# A nanobody against the strand and helix of a thioredoxin surface

An exposed β-strand beside a helix poses a double chemical problem. Its backbone offers hydrogen bonds only to a partner in the right geometry, while the surrounding side chains mix hydrocarbon, aromatic rings and charge. Here that surface belongs to a thioredoxin-type thiol-disulfide isomerase from the gill symbiont of *Solemya velum*, and the binder is a nanobody. Nothing is measured: the structures are predicted, and each effect on binding is a computed judgement of the modelled interface.

Target: MVLAALLLSPVAAAEPIEFEMEDIDGKQHKLSSYRGKWVLLNYWATWCGPCRQEMPDLDELHETNEDVVVLGINLEDASSRKLKMFREQYSISFPLLKSSADADGINGPIQKLPTSYLLSPDGEIAGYQVGTITREAIESYIDKQAK

Starting nanobody: EVQLVESGGGLVQPGGSLRLSCAASGRTDDINLMAWFRQAPGQEREFVAGIAVVLGRTLYADSVRGRFTNSRDNSKNTLYLQMNSLRAEDTAVYYCAALVQFFGLDSVEAEDFDYWGQGTLVTVSS

The two are predicted to dock like this:
């Protein structure tokens, strides 16, 4: 039970995040199956320039850090075929989950893309970013938590 | 690219109240966290209160908990600090700050903030 707060309030565990979503290959992903790992939820769309710019960094994070899983949640009404072509074009190895243009994120509507939430190994929101995010920012934060 | 302007400071008696405002302009869609800091003469800047914009979650320093209320008007991009039961030790220049990069909810330091306002003076004196 670790919550290093700026406040002296009682440690309050936020309710763990849970969902089940299908990726573009038809595989089901239940978020609770990733407990024990940090999960970066990345909300994106193929038409989003900044989203595309950050993909290599997110992919490297996913591929090289065994403590982290990246899940890309697509917020558009695109076919699986279009998304598979995108994955190939950008050499993405992390799961791409299908959603829709108007779907809410884990904390309500997504107002700007990209938006990313970092979930702790217990499934709680540990931090977030509106706008692009880097592998260094995520790994630096996680390294501090391992102390 | 973000400009922050504080207002509402002034002279108040102990036990009194003030409401500070911080108007944000510019690329405000990128703001992840808005916060109030304060600095008394000869002291380092001290965190007072903050709000994680996307989550709506508020954070308070122990010295102000129960006396100060942090809130935000999303439609006007304005952060408010309602300060009640003011004490002499609350005398300081109060600064609004905005953070546009990734942050962890459990680790927020002054050096993490990207944009700062000019500050507004609060004096609590008999």
């Amino acid at each position: 039970m670790v919550l290093a707060a700026l406040l002296l309030s009682p440690v309050a565990a936020a309710e763990p995040i849970e969902f089940e979503m299908e990726d573009i290959d038809g595989k089901q992903h239940k978020l609770s199956s990733y407990r024990g790992k940090w999960v970066l939820l990345n909300y994106w769309a193929t038409w989003c320039g900044p989203c595309r710019q950050e993909m290599p960094d997110l992919d490297e994070l996913h591929e090289t850090n065994e403590d982290v899983v990246v899940l890309g949640i697509n917020l558009e009404d695109a076919s699986s075929r279009k998304l598979k072509m995108f994955r190939e074009q950008y050499s993405i190895s992390f799961p791409l989950l299908k959603s829709s243009a108007d779907a809410d994120g884990i904390n309500g509507p997504i107002q700007k893309l990209p938006t990313s939430y970092l979930l702790s190994p217990d499934g709680e929101i540990a931090g977030y970013q509106v706008g692009t995010i880097t592998r260094e920012a995520i790994e630096s934060y996680i390294d501090k938590q391992a102390k | 690219e973000v400009q922050l302007v504080e207002s509402g400071g002034g002279l108040v008696q102990p036990g009194g109240s003030l409401r500070l405002s911080c108007a944000a302009s510019g690329r405000t869609d990128d703001i992840n966290l808005m916060a109030w800091f304060r600095q008394a003469p000869g002291q380092e800047r001290e965190f007072v209160a903050g709000i994680a914009v996307v989550l709506g979650r508020t954070l308070y320093a122990d010295s102000v908990r129960g006396r100060f209320t942090n809130s935000r008007d999303n439609s006007k991009n304005t952060l408010y600090l309602q300060m009640n039961s003011l004490r002499a030790e609350d005398t300081a220049v109060y600064y609004c700050a905005a953070l546009v990069q990734f942050f962890g909810l459990d680790s927020v330091e002054a050096e993490d903030f990207d944009y700062w306002g000019q500050g507004t003076l609060v004096t609590v004196s008999s």

Numbering runs sequentially along each chain, without an antibody scheme. Mutated residues always belong to the nanobody, and the partners they contact to the target. Each candidate is built from the current lead and compared with it.

## CDR3 along the target strand

The first candidate has glycine in place of Gln101, which only brushes the target's Tyr128 and Gln129. It ranks lower than the starting design. Glycine retains a faint contact with Gln129, and since so little is lost directly, the cost may lie in a more flexible loop.

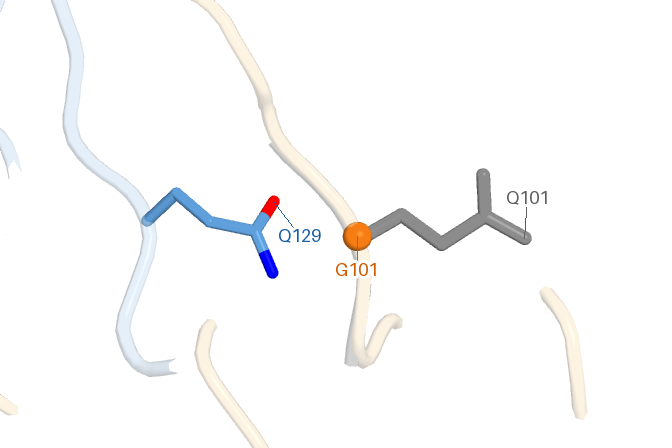
Glycine in place of Gln101 near the target's Gln129, with the old side chain gray, the new residue orange and the target blue, as in all close-ups. Each close-up shows one of several predicted models, with close polar atoms joined by dashes; the text follows the consensus of the predictions, so the two can differ.

The next combines asparagine in place of Asp30, leucine in place of Phe102, serine in place of Phe103 and methionine in place of Gly104. Asp30 forms a salt bridge with Lys112, Phe103 pairs with and packs against Tyr128, and Gly104 lies near Tyr141. Phe102 nestles among Leu118, Gly127, Tyr128, Gln129, Ile133, Ile138 and Tyr141. Predicted binding is far worse, with no reliable placement of the nanobody. Emptying part of that hydrophobic pocket is one plausible cause among several.

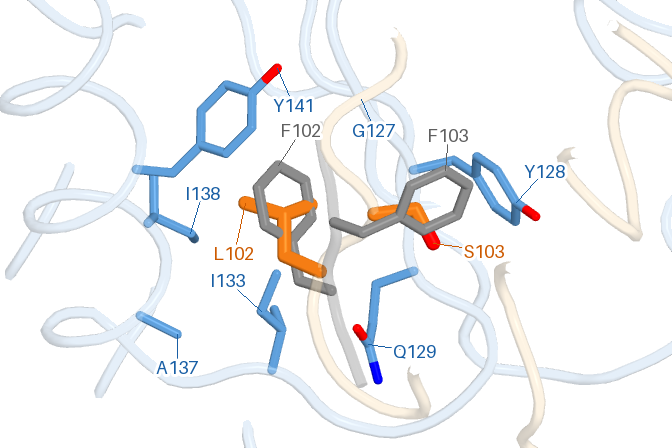
Leucine in place of Phe102 and serine in place of Phe103, with target residues including Tyr128, Ile133 and Tyr141.

Another candidate pairs leucine in place of Val100, whose backbone bonds to Gln129, with valine in place of Phe103, the partner of Tyr128. It ranks higher and becomes the current lead. Both positions keep their contacts, but the nanobody shifts: its Ser107 now rests on Tyr141, and Phe102 stops packing against Gln129. Valine's preference for extended backbone may suit the strand pairing, although neither mutation is tested alone.

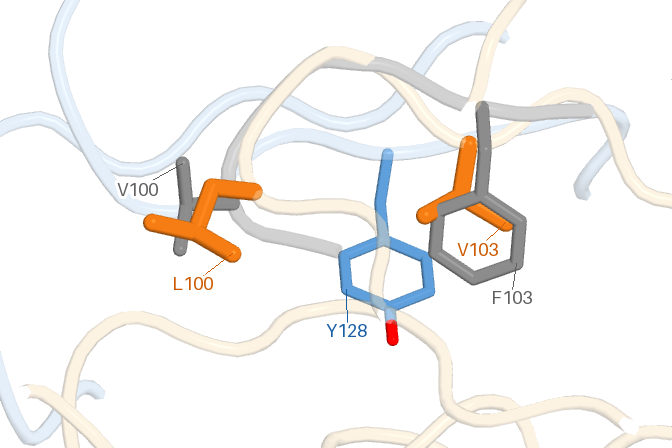
Valine in place of Phe103 and leucine in place of Val100, beside the target's Tyr128.

## The CDR1 charge and the hydrophobic pocket

Asparagine in place of Asp30, now alone, removes the charge facing the target's Lys112. The ranking is essentially unchanged, and the lead stays. Asn30 hydrogen-bonds to the lysine and the nanobody's Asp29 takes over the salt bridge, which may compensate. Leu100 loses its bond to Gln129.

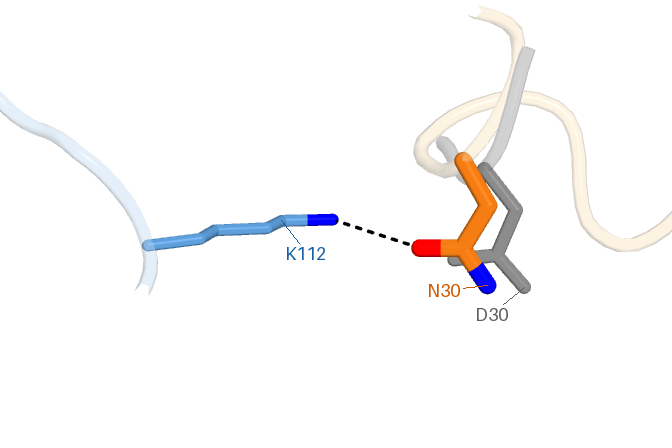
Asparagine in place of Asp30, facing the target's Lys112.

Serine in place of Ala52, which packs on Tyr128, comes with tyrosine in place of the pocket residue Phe102. This candidate ranks far lower, and no trustworthy complex emerges. Each mutation adds a hydroxyl to a nonpolar contact, where it may shed water without finding a new partner.

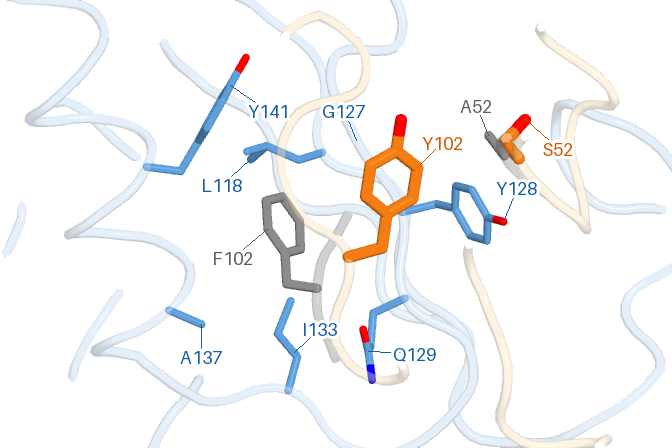
Tyrosine in place of Phe102 and serine in place of Ala52, with target residues including Leu118, Tyr128 and Ile133.

Tyrosine in place of Phe102 is next joined by lysine in place of Ser107, which rests on Tyr141. The pair is predicted to bind far worse, again without a dependable pose. Suspicion falls on the shared tyrosine, whose hydroxyl may not fit among the pocket's leucine and isoleucines.

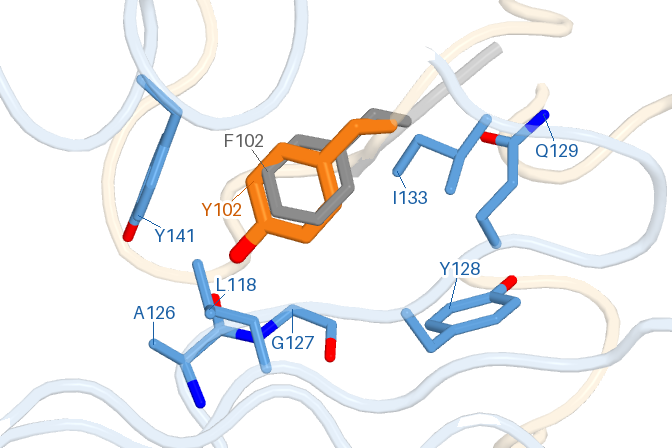
Tyrosine in place of Phe102, among the target's Leu118, Ile133 and Tyr141.

## The flanks of the site

One candidate carries glutamate in place of Thr58, which has no lasting contact, and tyrosine in place of Leu105, which packs on Ile125 and Ala126 and pairs with the latter's backbone. Its rank falls sharply. Yet Tyr105 keeps those contacts and adds Tyr128, while Glu58 merely grazes Val11, so the contacts do not explain the loss.

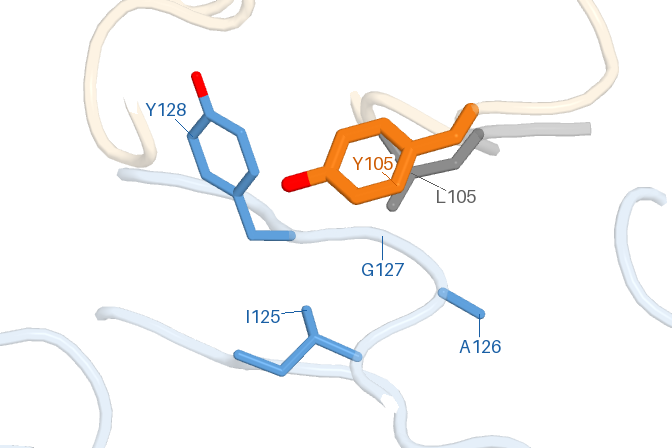
Tyrosine in place of Leu105, beside the target's Ile125, Ala126 and Tyr128.

Phenylalanine in place of Ser107 enlarges a residue lying against the helix at Tyr141. Binding is predicted to be worse. The ring packs on the same tyrosine without gaining another partner, and its rigid bulk may be awkward here.

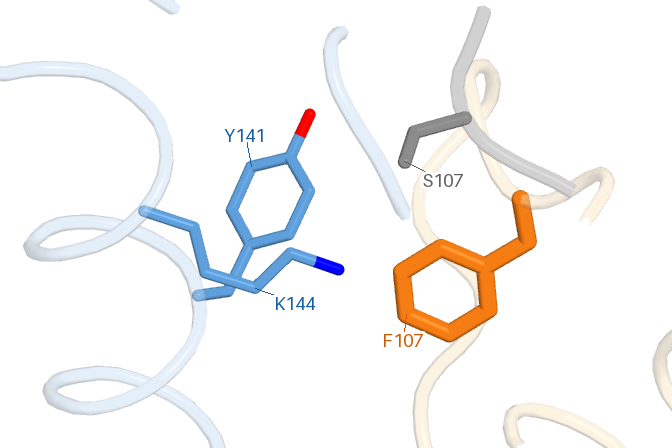
Phenylalanine in place of Ser107 near the target's Tyr141 and Lys144, with the old nanobody laid onto the new pose.

Lysine in place of Thr58 puts a charge where no steady contact exists. The candidate ranks level with the lead and is not kept. Lysine finds no lasting partner either, suggesting that it stays in solvent.

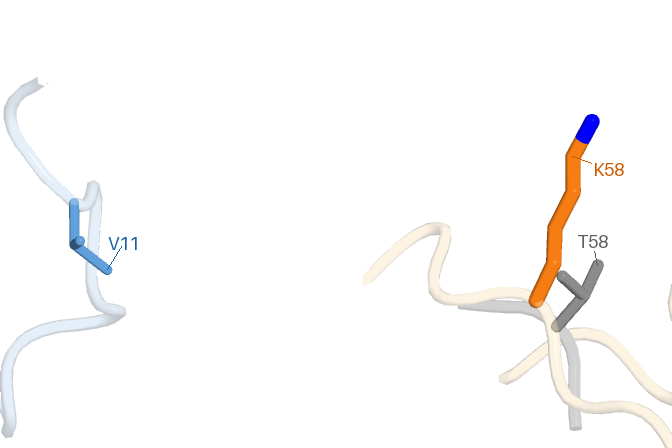
Lysine in place of Thr58, with the target's Val11.

## The loops around Tyr128

Threonine in place of Val53, tyrosine in place of Phe102, arginine in place of Gly104 and proline in place of Asp112 arrive together. Val53 bonds to Tyr128 through its backbone, Phe102 fills the pocket, Gly104 skims Ala126, Gly127 and Tyr141, and the nanobody's Asp112 brushes Lys144. The candidate ranks far lower and has no credible pose. Tyr102 is again suspect, though arginine could also crowd the space between strand and helix.

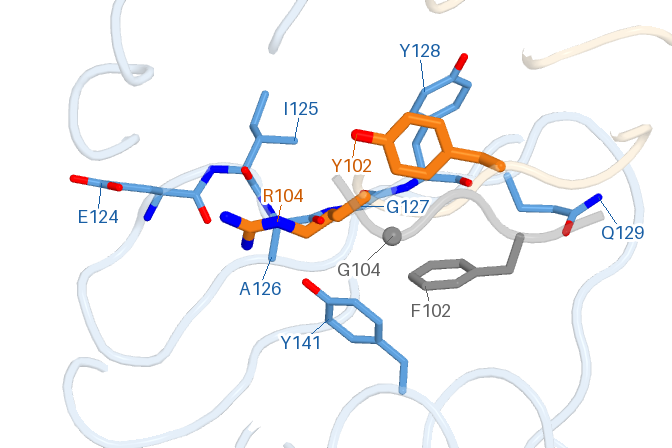
Tyrosine in place of Phe102 and arginine in place of Gly104, laid onto the lead's pose near the target's Gly127, Tyr128 and Tyr141.

The following candidate has glutamine in place of Asp30, leucine in place of Asn32, threonine in place of Phe102 and serine in place of Asp106. Besides the Lys112 salt bridge and the pocket, this involves the hydrogen bonds of Asn32 to Tyr128 and Val130, and of Asp106 to Tyr141 and Gln145. Predicted binding deteriorates greatly, leaving the pose uncertain. Threonine is probably too small for the pocket, but the polar losses could also contribute.

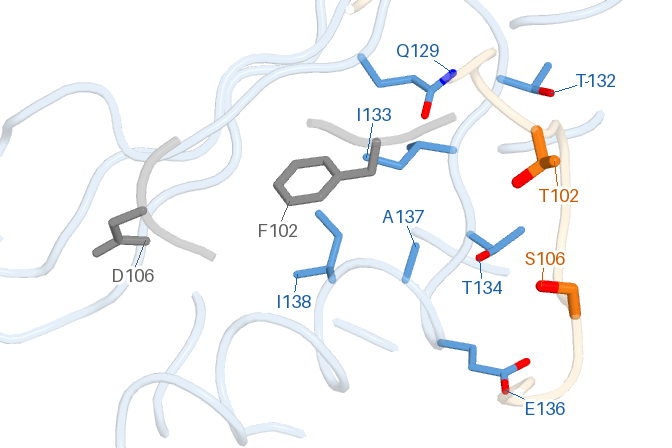
Threonine in place of Phe102 and serine in place of Asp106, laid onto the lead's pose near the target's Gln129, Ile133 and Ile138.

Leucine in place of Asn32 is then combined with tryptophan in place of Val103, both of which pack on and bond to Tyr128. The result ranks far below the lead, with no convincing complex. Leucine cannot reproduce the amide's bond to the Val130 backbone, and tryptophan may exceed the room that phenylalanine once found.

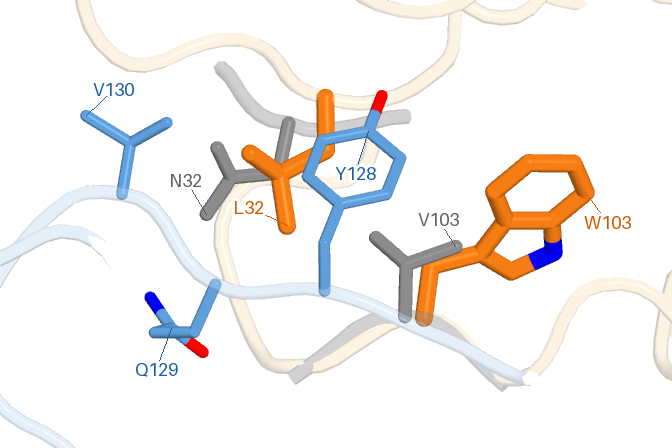
Leucine in place of Asn32 and tryptophan in place of Val103, beside the target's Tyr128, Gln129 and Val130.

## Between strand and helix

A further candidate brings leucine in place of Arg57, serine in place of both Gln101 and Gly104, and isoleucine in place of Leu105. Only Leu105 has firm contacts, with Ile125 and Ala126; the others touch the target lightly. It is predicted to bind worse. Leu57 gains Val11 and Ser104 gains Tyr141, but Ile105 no longer packs on Ile125, Leu100 loses its bond to Gln129, and Ser107 leaves Tyr141. These losses may outweigh the gains.

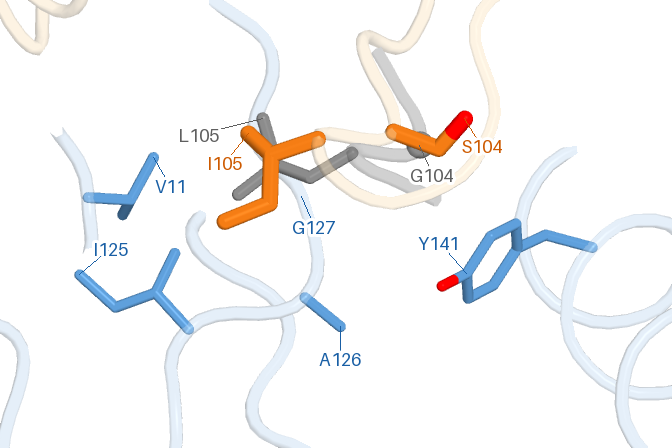
Isoleucine in place of Leu105 and serine in place of Gly104, near the target's Ile125, Ala126 and Tyr141.

Aspartate in place of Gly104 adds a charge where the nanobody skims Ala126, Gly127 and Tyr141. This ranks lower. Asp104 packs on Tyr141 and forms a salt bridge with Lys144, and Leu105 gains Gly127, though Ser107 loses Tyr141. The bridge may not repay the cost of partly burying a carboxylate.

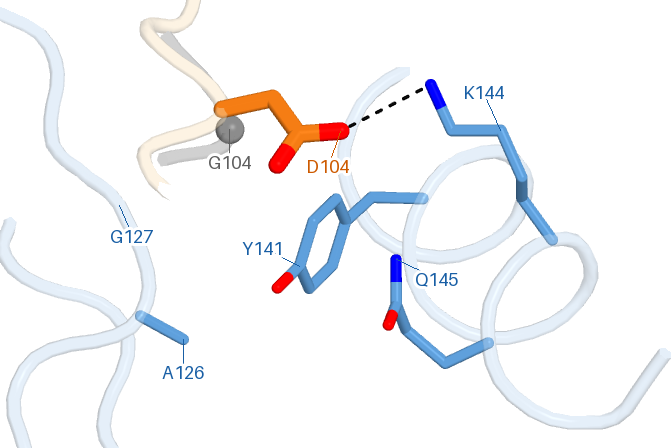
Aspartate in place of Gly104, near the target's Tyr141, Lys144 and Gln145.

## CDR2 and its neighbouring loops

Leucine in place of Val54 lengthens a residue that packs on Tyr128 and bonds to it through the backbone. Predicted binding improves, making this the current lead. Leu54 retains both interactions and also reaches Tyr117 and Val130, so better coverage of this hydrophobic patch is the likely reason.

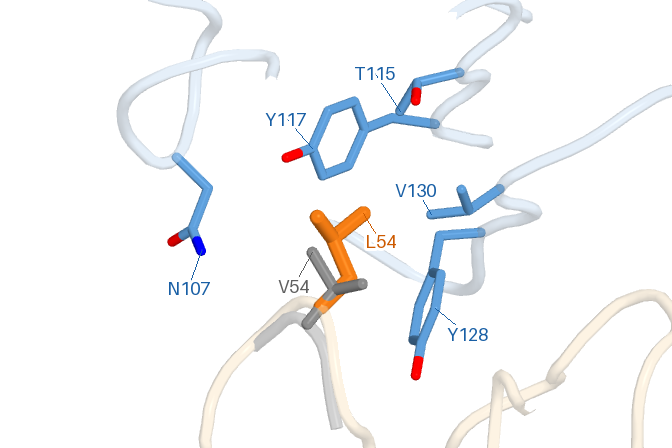
Leucine in place of Val54, with target residues including Tyr117, Tyr128 and Val130.

The next candidate has valine in place of both Leu54, on that patch, and Leu100, bonded to Gln129. It also has glycine in place of Gln101 and proline in place of Gly104, both in light contact with the strand. It ranks far lower. Val54 gives up Tyr117 and Val130, and Val100 loses the hydrogen bond. Although Pro104 and Asp106 now pack on Tyr141, glycine and proline may together disturb the shape of CDR3.

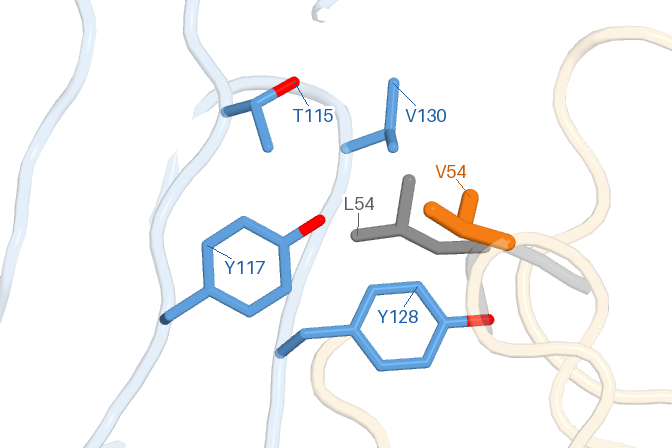
Valine in place of Leu54, with target residues including Tyr117, Tyr128 and Val130.

Another combines threonine in place of Ile31, leucine in place of Val53, alanine in place of Gly104 and leucine in place of Ser107. Ile31 has no steady partner, Val53 bonds to Tyr128, and Gly104 and Ser107 now only brush the helix. The combination ranks higher and takes over as the current lead. Positions 31 and 53 keep the same contacts, while Ala104 and Asp106 pack on Tyr141, Leu107 packs on Lys144, and the nanobody's Glu109 forms a salt bridge with that lysine. A closer fit to the helix probably helps, though no single mutation can be credited.

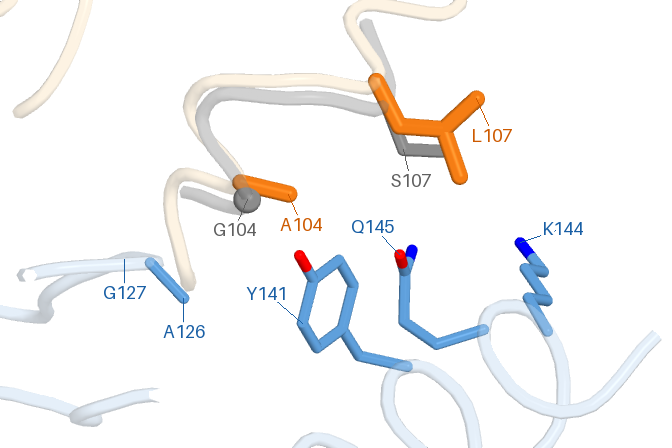
Alanine in place of Gly104 and leucine in place of Ser107, near the target's Tyr141, Lys144 and Gln145.

Glutamate in place of Asp30 and glutamine in place of Asn32 accompany glycine in place of Gln101 and asparagine in place of Asp114. Asp30 pairs with Lys112, Asn32 engages Tyr128 and Val130, Gln101 grazes the strand, and Asp114 has no stable contact. Predicted binding is about the same, so the lead stands. The salt bridge disappears, as does the bond from Leu100 to Gln129, but Gln32 preserves the hydrogen bonds of Asn32, perhaps because it keeps the amide. The contacts do not reveal why glycine at 101 brings no net penalty in this setting.

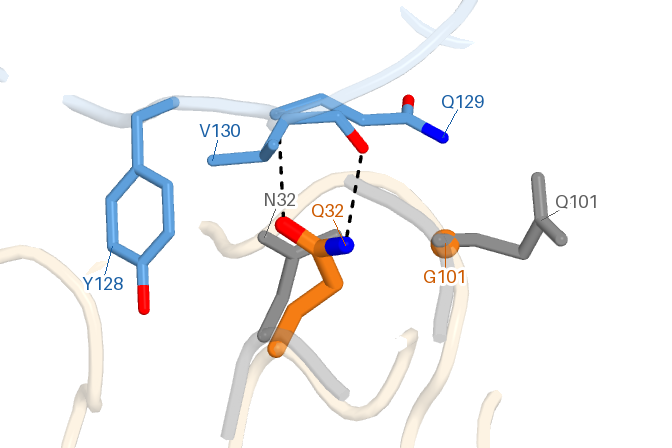
Glutamine in place of Asn32 and glycine in place of Gln101, beside the target's Tyr128, Gln129 and Val130.

## The interface as a whole

The best design carries the mutations to Thr31, Leu53, Leu54, Leu100, Val103, Ala104 and Leu107. It ranks far higher than the start, and its interface is predicted with confidence.

Final nanobody: EVQLVESGGGLVQPGGSLRLSCAASGRTDDTNLMAWFRQAPGQEREFVAGIALLLGRTLYADSVRGRFTNSRDNSKNTLYLQMNSLRAEDTAVYYCAALLQFVALDLVEAEDFDYWGQGTLVTVSS

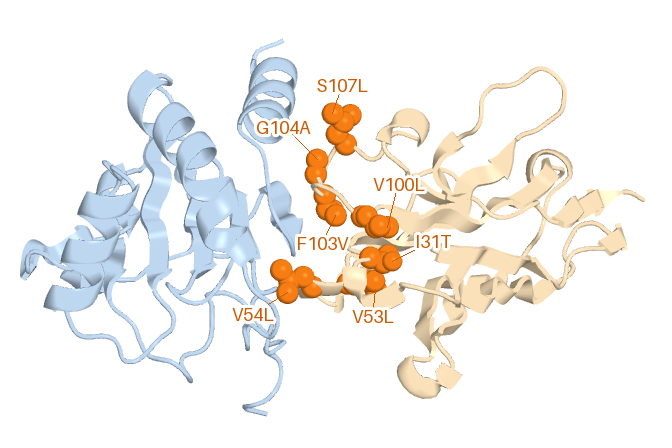
The final complex, with the target pale blue, the nanobody pale orange and side chains that differ from the start as orange spheres.

The predictions favor a binder that pairs with the target strand through the backbones of positions 103 and 105 and anchors itself with Phe102. Every candidate replacing that phenylalanine loses a reliable pose, although all carry other mutations too. Aliphatic side chains suit the surrounding surface: valine at 103 against the target's Tyr128, leucine at 105 against Ile125, and leucine at 54 across Tyr117, Tyr128 and Val130, the only gain traced to a single mutation. An amide at 32 appears to suit the Val130 backbone, whereas the salt bridge from position 30 seems dispensable.

Along the helix, the predictions favor alanine at 104 together with leucine at 107, covering the target's Tyr141 and Lys144. They weigh against aspartate at 104, phenylalanine at 107 and, depending on context, glycine at 101. Less certainly, they also disfavor a hydroxyl in the pocket and larger aromatics at 103 or 105.